Edits to a minibinder against the replication initiation protein RepC

The target is the replication initiation protein RepC from Rhizobium, or possibly one domain of it: SLNAGDLGTACPDAMEFIGDVRSDRDLIMGVSRMRGAFGVSASGWEEATREIGALCASATLVYVVQMQTRPAPGSDPIKNAGGYFRAMVRLIKAGQVDLPREIFKMKTVHL
The starting binder is a 67-residue minibinder: MTAEEQRREIVRTLHELLELGVDEEQDAIVLLHRELISDPDADARLSEFRRRAEEIRERIVERLRRA

Structure prediction before any mutation:
Amino acid sequence: SLNAGDLGTACPDAMEFIGDVRSDRDLIMGVSRMRGAFGVSASGWEEATREIGALCASATLVYVVQMQTRPAPGSDPIKNAGGYFRAMVRLIKAGQVDLPREIFKMKTVHL
Amino acid sequence: MTAEEQRREIVRTLHELLELGVDEEQDAIVLLHRELISDPDADARLSEFRRRAEEIRERIVERLRRA
């Protein structure tokens, strides 16, 4: 499952932008506050929250921001983070992306 | 061309295609990107990933031609 602790390990650079997060509620509030800085409109955020829930939407944006900030080895940074986020939300809703599994994999890259 | 150079080229292509903002193809682009960067065996499949990225490009070109 998703939680703020796992995100701190998997997405350390993104979590620094969010600030001090000690709970899932802190995560949701922090990401909601920062979403505009990462190209996610208020309506896009509301839709994401409605479609996959606030915690999952928050984790998704944190993950996208991490990839934008420190892309995978041999990759270029994401230029259209908002578009990537919206597609990720749809893929997660459709069951085509397993976000908890992707976060788990990212944790092992940073260890 | 090394595997790293091939991967970087494919990723660059996917980001360029995503930037075009063709809604009908966004999900396919992101899914392919997720498969490419998350699959530990991705380097063995780079020819397949390149072909799939080019197929997406072709669909985008065709959609833009019809608009």

The binder lies against a patch of RepC made of helices and the loops between them. One helix presents G83, Y84, A87, M88, R90 and L91, a largely nonpolar surface with a positive charge at R90. Beside it runs a loop from A72 to N80, with an acidic residue, D76, and a greasy stretch at P77 and I78. Y63, M67, Q96, V97, E102 and K105 complete the surroundings.

Two binder helices make the contacts. In helix 1 of the starting design, R8 and V11 rested on the loop at G74 and S75, H15 hydrogen-bonded to the backbone of D76, and the backbone of L18 hydrogen-bonded to N80. In helix 2, D27 formed a salt bridge with R90, V30 and L31 covered the nonpolar face, H33 hydrogen-bonded to Y84, and R34 paired with E102. Everything told here about structure and stability is a model's prediction, plausible but not tested by experiment. Each trial was compared with the baseline, the best design up to that point.

Trial 1 was E19D/V30I, and it was predicted to strongly destabilize the complex, so the baseline stayed as it was. E19, in helix 1, had only light contact with the target's K79 and N80, while V30, in helix 2, sat against Y84, A87, M88 and L91. The model gave no reliable placement for the edited binder. Both edits are conservative, and the contacts do not explain so large a loss.

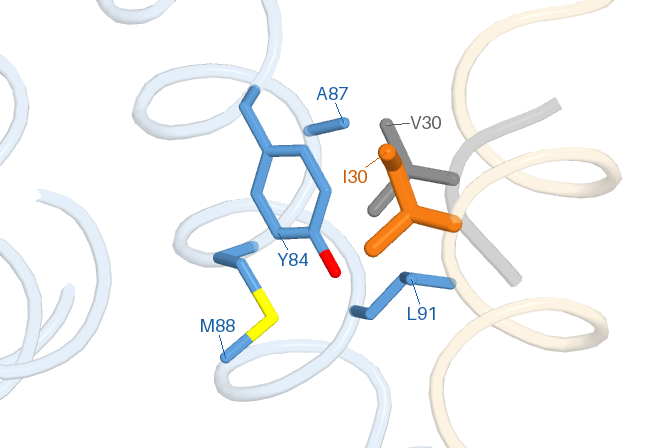
Close-up of V30I, with the old side chain in gray, the new one in orange and the target's Y84, A87, M88 and L91 in blue. Dashes in these pictures mark polar contacts in a single prediction; the text goes by what most predictions agree on, which may be fewer bonds.

In trial 2 the edits were R7M/D27N, which were predicted to destabilize the complex by a wide margin; the baseline was kept. R7 in helix 1 had brushed P73 and G74 of the target, and D27 in helix 2 had packed against R90 and formed a salt bridge with it. No trustworthy pose emerged for the variant. Asparagine carries no charge to pair with R90, which may account for part of the loss, though R7M changed too.

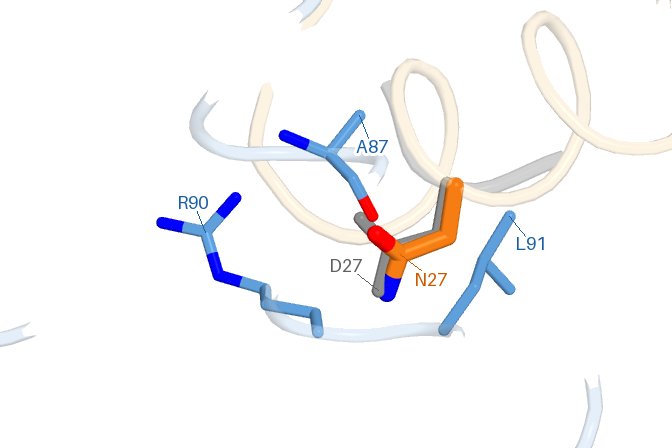
Close-up of D27N beside the target's A87, R90 and L91.

Trial 3 combined E16D/E19A in helix 1. Together they were predicted to stabilize the complex, and both entered the baseline. E16 had made no steady contact with the target, whereas D16 formed a salt bridge with K79. A19 touched K79 and N80 as lightly as E19 had. Elsewhere R34 gained packing on V97 and E102, while V11 lost S75 and S38 lost its backbone hydrogen bond to K105. The new charge pair with K79 probably helped, but the two edits were not separated.

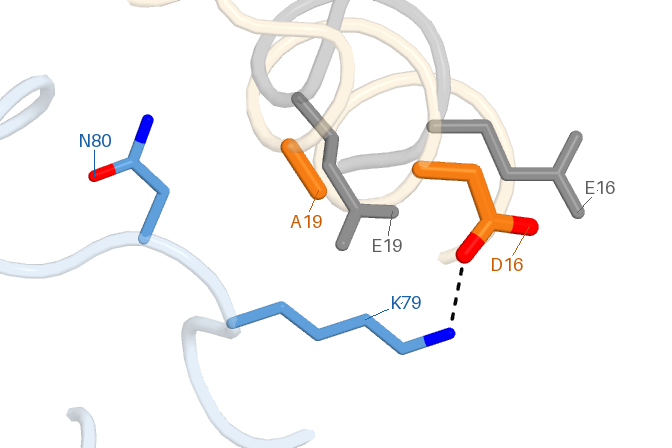
Close-up of E16D and E19A near the target's K79 and N80.

Trial 4, R12W/L31I, was predicted to destabilize the complex strongly, leaving the baseline unchanged. R12, in helix 1, had formed a salt bridge with D76; W12 only packed against that residue. In helix 2, L31 had covered L91 and Q96, and I31 kept just L91. The binder also shifted, costing R8 its packing on G74 and R34 its contacts with Y84 and M88. Tryptophan cannot supply the positive charge that faced D76, a likely part of the problem.

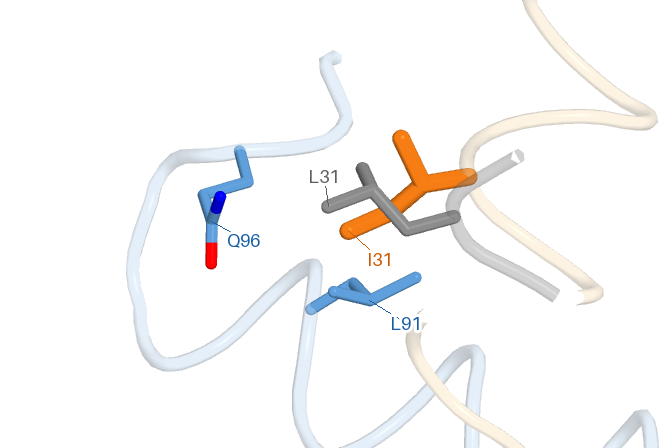
Close-up of L31I against the target's L91 and Q96.

Four edits, E4N/R8T/R12I/H33F, made up trial 5. They were predicted to be strongly destabilizing, and none was carried forward. In the baseline, E4 grazed G74, R8 and R12 both formed salt bridges with D76, and H33 in helix 2 packed on Y84 and hydrogen-bonded to it. The variant's own contacts could not be read with any confidence. Removing both positive charges near D76 is a plausible cause, although four changes at once leave the blame undivided.

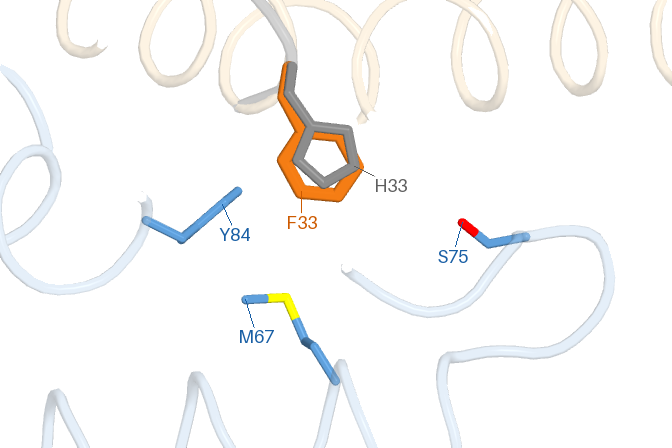
Close-up of H33F, with the variant laid onto the earlier design's pose, near the target's M67, S75 and Y84.

Trial 6 paired A19H/D27T and was predicted to destabilize the complex, though not as severely as the trial before it; the baseline held. H19 exchanged a light touch on K79 and N80 for firmer packing on N80. T27 lost the salt bridge to R90 and rested on L91 instead, and R34 gave up V97 and E102. The uncharged threonine probably cost more than the histidine returned, but the pair was tested only together.

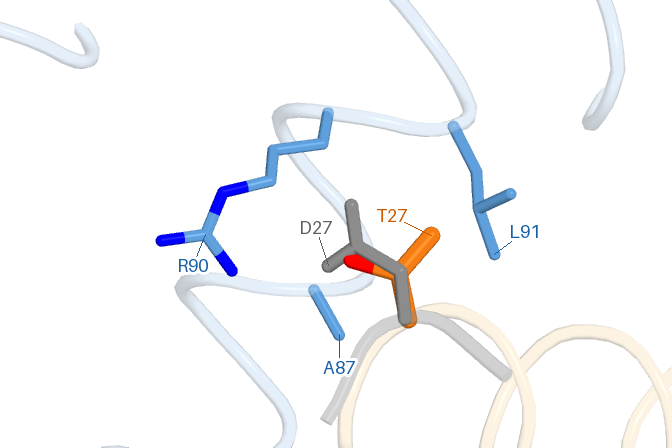
Close-up of D27T beside the target's A87, R90 and L91.

With H15F/I37L, trial 7, the complex was predicted to be stabilized, and both edits joined the baseline. H15, in helix 1, had hydrogen-bonded to the backbone of D76 and packed on D76 and I78. F15 gave up that bond but spread over D76, P77, I78, K79 and Y84. In helix 2, I37 had touched nothing steadily, and L37 reached M67 and K105 only lightly. A19 gained K79, while R34 lost its packing on Y84. A nonpolar aromatic ring suits the greasy surroundings of P77 and I78, which may explain the gain.

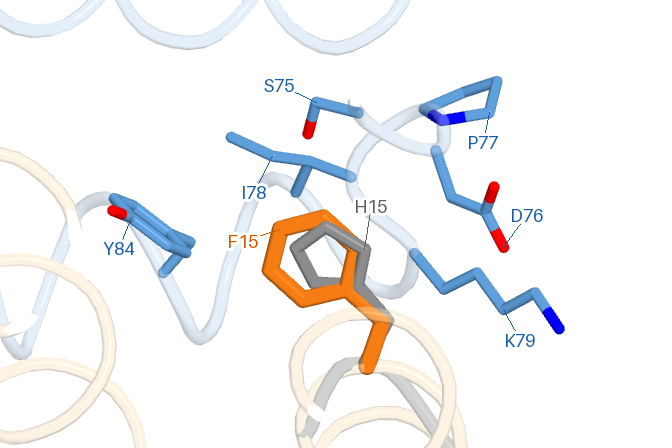
Close-up of H15F among the target's S75, D76, P77, I78, K79 and Y84.

Trial 8 was R8K/D27N, predicted to strongly destabilize the complex; the baseline did not move. R8 had packed on G74 and formed a salt bridge with D76, while D27 had packed on A87 and R90 and paired with R90's charge. The edited complex could not be placed reliably. Lysine keeps the positive charge of arginine, so the neutral N27 opposite R90 is the easier suspect, without being proven.

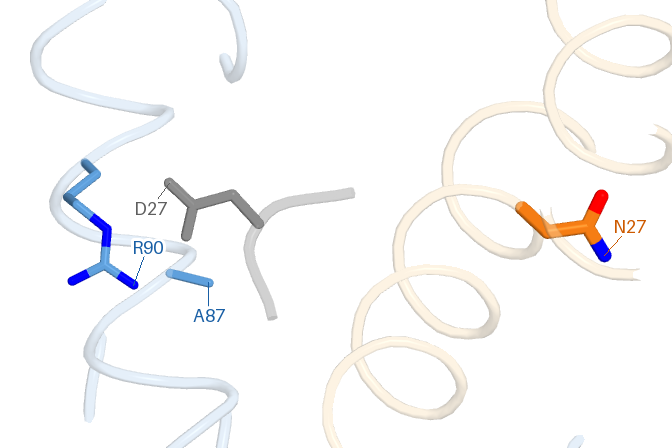
Close-up of D27N, with the variant laid onto the earlier design's pose, by the target's A87 and R90.

D23Y/Q26M, trial 9, fell at the start of helix 2 and was predicted to destabilize the complex by a large margin, so the baseline remained. D23 had made slight contact with R86; Q26 had packed on G83 and hydrogen-bonded to R90. The variant took up a different pose, in which neither Y23 nor M26 held any steady contact with the target. Methionine cannot replace glutamine's hydrogen bond to R90, which may have contributed.

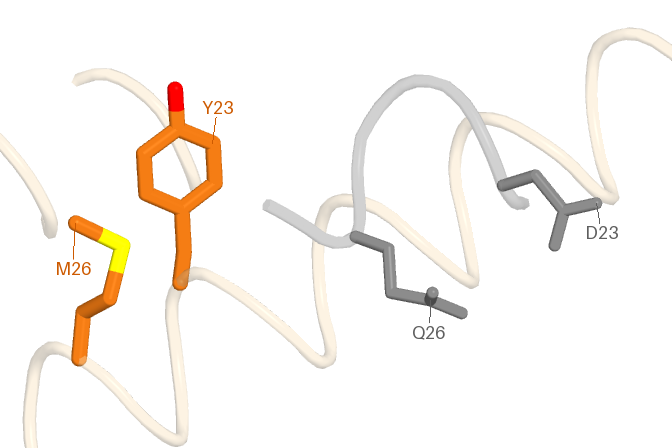
Close-up of D23Y and Q26M, with the old binder laid onto the new pose and no target residue close enough to be drawn.

Trial 10 joined V11Y in helix 1 to H33M in helix 2. The prediction was strong destabilization, and the baseline was retained. V11 had lightly met S75 and D76, and H33 had packed on Y84 and hydrogen-bonded to it. Again the model offered no dependable pose. Tyrosine is far larger than valine and may crowd the loop, but the loss of histidine at 33 could matter as much.

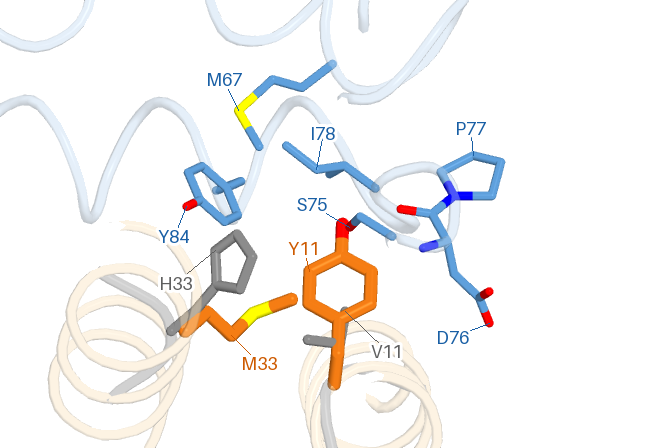
Close-up of V11Y and H33M, with the variant laid onto the earlier design's pose, near the target's M67, S75, D76, P77, I78 and Y84.

Trial 11, E4R/V11I in helix 1, was predicted to stabilize the complex, and the baseline took on both edits. Position 4 made no steady contact with the target as glutamate or as arginine. I11 packed on S75, where V11 had only skimmed S75 and D76, and L31 lost Q96. The slightly larger nonpolar side chain at 11 probably filled space better, though a share for R4 cannot be excluded.

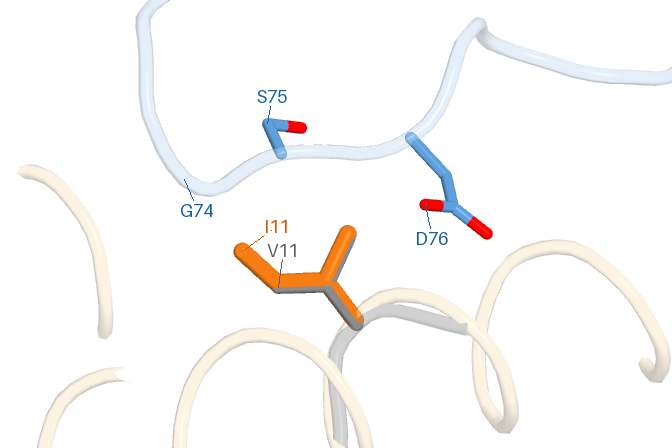
Close-up of V11I against the target's G74, S75 and D76.

In trial 12, helix 2 received Q26M/D27M/V30A/L31S, a set predicted to strongly destabilize the complex, and the baseline was left alone. Before the edits, Q26 packed on G83 and hydrogen-bonded to R90, D27 held its salt bridge with R90, V30 covered Y84, A87 and L91, and L31 packed on L91. The variant had no credible pose. The set removed both nonpolar bulk and the negative charge, so a large loss is unsurprising, but no single edit can be blamed.

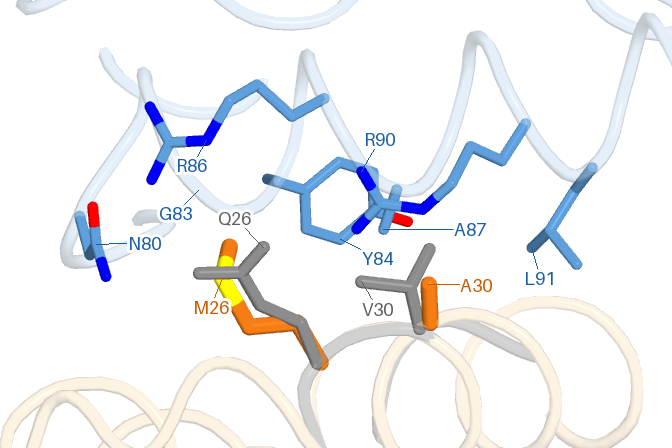
Close-up of Q26M and V30A, with the variant laid onto the earlier design's pose, by the target's N80, G83, Y84, R86, A87, R90 and L91.

Trial 13 put histidine back at position 15, as F15H/E55R. It was predicted to be strongly destabilizing, and F15 stayed in the baseline. H15 still packed on D76, P77 and I78 but lost Y84, which R34 picked up instead. Position 55, in helix 3, touched no target residue before or after. The loss therefore points mostly to position 15, where the more polar histidine seems to suit this nonpolar pocket less well.

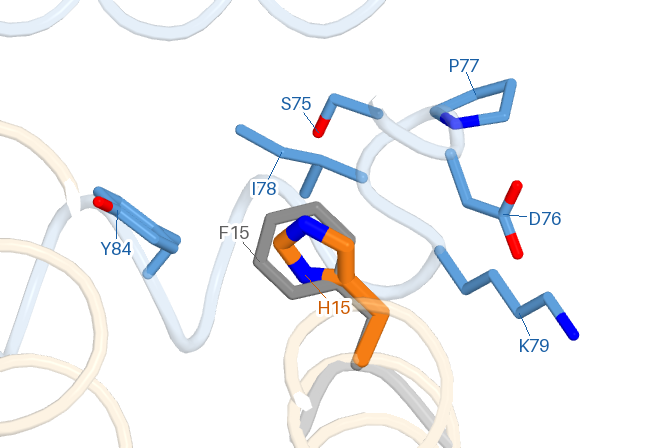
Close-up of F15H among the target's S75, D76, P77, I78, K79 and Y84.

L18F/R34L, trial 14, was predicted to destabilize the complex, and the baseline stood. F18 packed on N80 and G83 but lost Y84 and the backbone hydrogen bond to N80. L34 kept Y63 and V97, yet gave up M88, the hydrogen bonds to Y63 and Y84, and the salt bridge with E102. D27, L31 and S38 gained packing on L91, Q96 and K105, while R12 lost packing on D76, F15 lost P77 and D16 lost its salt bridge with K79. Leucine cannot pair with E102's charge, a probable cost.

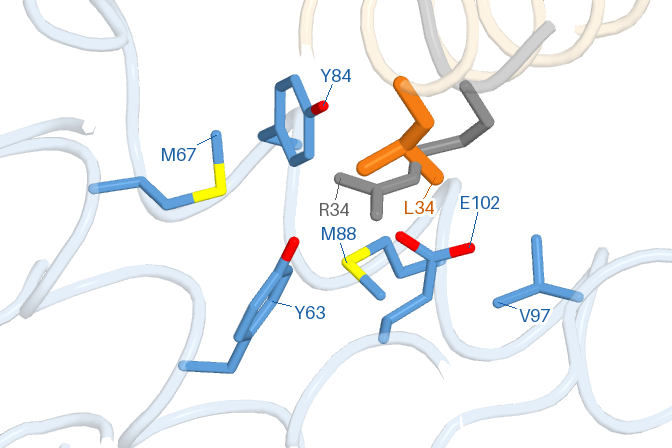
Close-up of R34L near the target's Y63, M67, Y84, M88, V97 and E102.

Trial 15 brought together A3R/F15H/L18F/L37I and was predicted to strongly destabilize the complex; nothing was adopted. H15 kept only I78 and K79. F18 lost its backbone bond to N80 but covered I78, N80, G83 and Y84, I37 packed on S75, and R3 reached nothing. H33 gained a hydrogen bond to the backbone of D76, I11 packed on D76, and L31 on Q96. Against that, R8 lost G74, and R12 lost both its packing on D76 and its salt bridge there. That lost charge pair may be a large part of the cost.

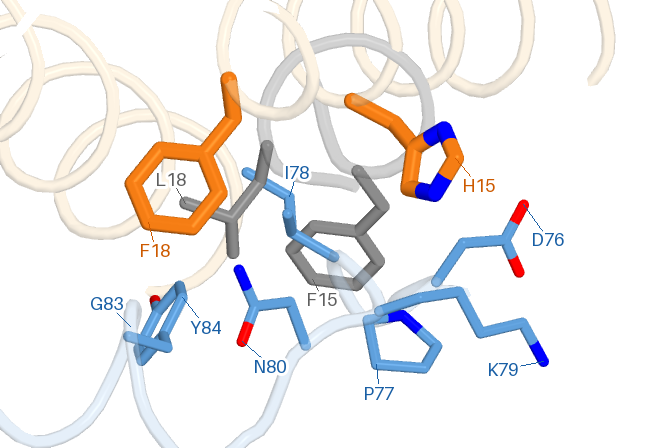
Close-up of F15H and L18F among the target's D76, P77, I78, K79, N80, G83 and Y84.

Trial 16, L18F/R34L/L37I/F49H, was predicted to stabilize the complex, and all four edits entered the baseline. F18 and L34 made the same contacts as in trial 14. I37 now packed on A72, where L37 had only grazed K105, and position 49, in helix 3, met no target residue either way. D23 gained packing and a salt bridge with R90, D27 added L91, and Q26 lost G83 and R90. The new charge pair at D23 may offset the one lost at R34. What separates this trial from trial 14 is L37I and F49H, and which of them mattered is unresolved.

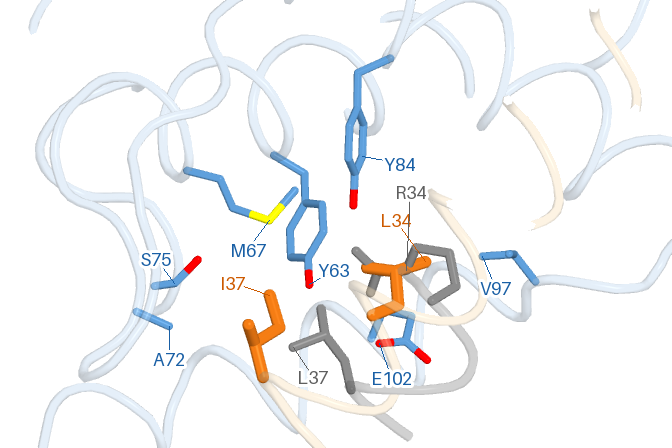
Close-up of R34L and L37I near the target's Y63, M67, A72, S75, Y84, V97 and E102.

R8H/I37N formed trial 17, which was predicted to destabilize the complex, so the baseline was kept. R8 had packed on G74 and paired with D76; H8 hydrogen-bonded to D76 and packed on it. N37 traded packing on A72 for a hydrogen bond to S75. I11 and H33 both lost S75, and R12 lost its salt bridge with D76. Weaker charge pairing around D76 is the likeliest reason, with N37 a possible contributor.

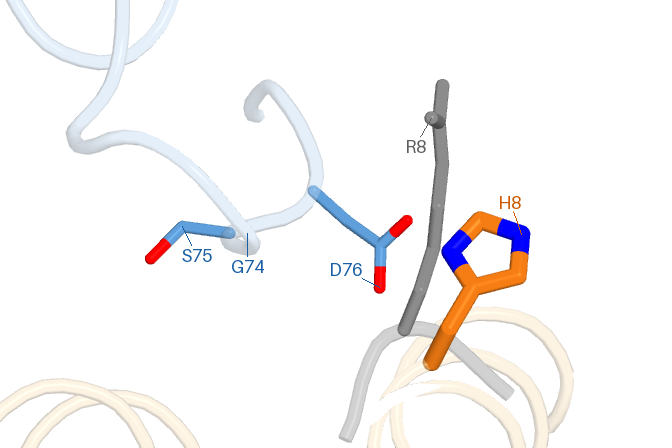
Close-up of R8H by the target's G74, S75 and D76.

Trial 18 was R8I/D27P/L31W/H33N, predicted to strongly destabilize the complex, and the baseline did not change. The edits replaced R8's salt bridge with D76, D27's with R90, L31's packing on L91 and Q96, and H33's hydrogen bonds to S75 and Y84. The model could not settle the variant in place. Proline disrupts helices, and putting one inside helix 2 is probably harmful by itself, though the other three edits may have added to the damage.

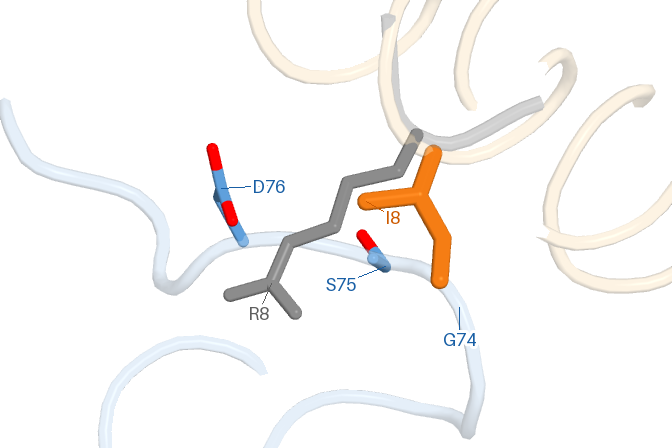
Close-up of R8I, with the variant laid onto the earlier design's pose, by the target's G74, S75 and D76.

Trial 19, D27E/L31R in helix 2, was predicted to leave the stability of the complex essentially unchanged, and the baseline stayed. E27 packed on A87, R90 and L91 but showed no salt bridge, and R31 only brushed L91 and Q96. D23 lost its contacts with R90, while R8 gained a hydrogen bond to the backbone of S75 and I37 packed on M67. Glutamate keeps the negative charge near R90, which may be why little was lost.

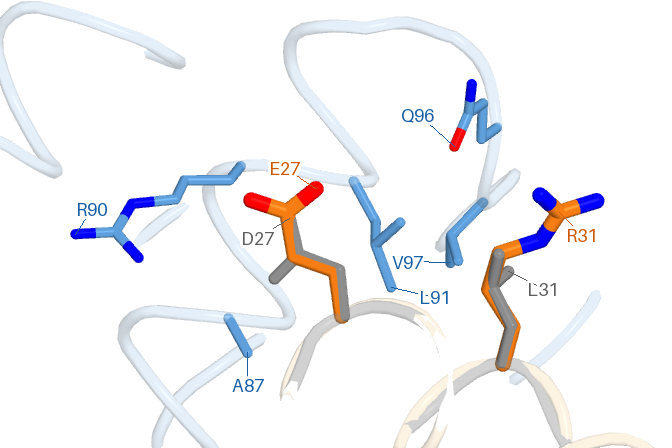
Close-up of D27E and L31R near the target's A87, R90, L91, Q96 and V97.

The overall best design is the one from trial 16, predicted to be far more stable in complex than the start. It carries E4R, V11I, H15F, E16D, L18F, E19A, R34L and F49H; position 37 is isoleucine again, as it was at the outset: MTAREQRREIIRTLFDLFALGVDEEQDAIVLLHLELISDPDADARLSEHRRRAEEIRERIVERLRRA

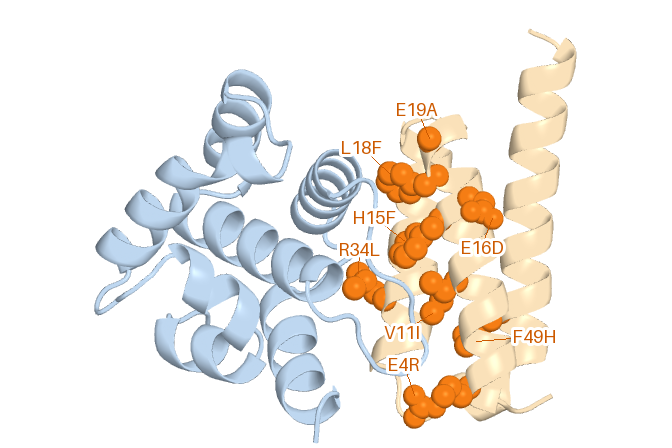
The whole final complex, with the target in pale blue, the binder in pale orange and the side chains that differ from the start as orange spheres.

What the predictions favor is a binder whose two helices match the target's charges at each end and its nonpolar surface between. Near D76 they favor positive side chains at 8 and 12: every replacement there came with a loss, always alongside other edits. Near R90 they favor a negative side chain at 27. Asparagine, threonine, methionine and proline all accompanied losses, and only glutamate held level. D23 can also pair with R90, though trial 19 lost that bridge at no predicted cost.

Position 15 gives the clearest lesson: phenylalanine against P77 and I78 is favored over histidine. At 11, isoleucine is favored and tyrosine looks too large. At 30, valine over Y84, A87 and L91 is best left alone, since both isoleucine and alanine came with large losses. H33, which bonds to Y84, is also best kept. Phenylalanine at 18 and leucine at 34 are favored only in the company of I37 and H49. Above all, the predictions advise against neutralizing the charges that face D76 and R90, and against placing proline within helix 2.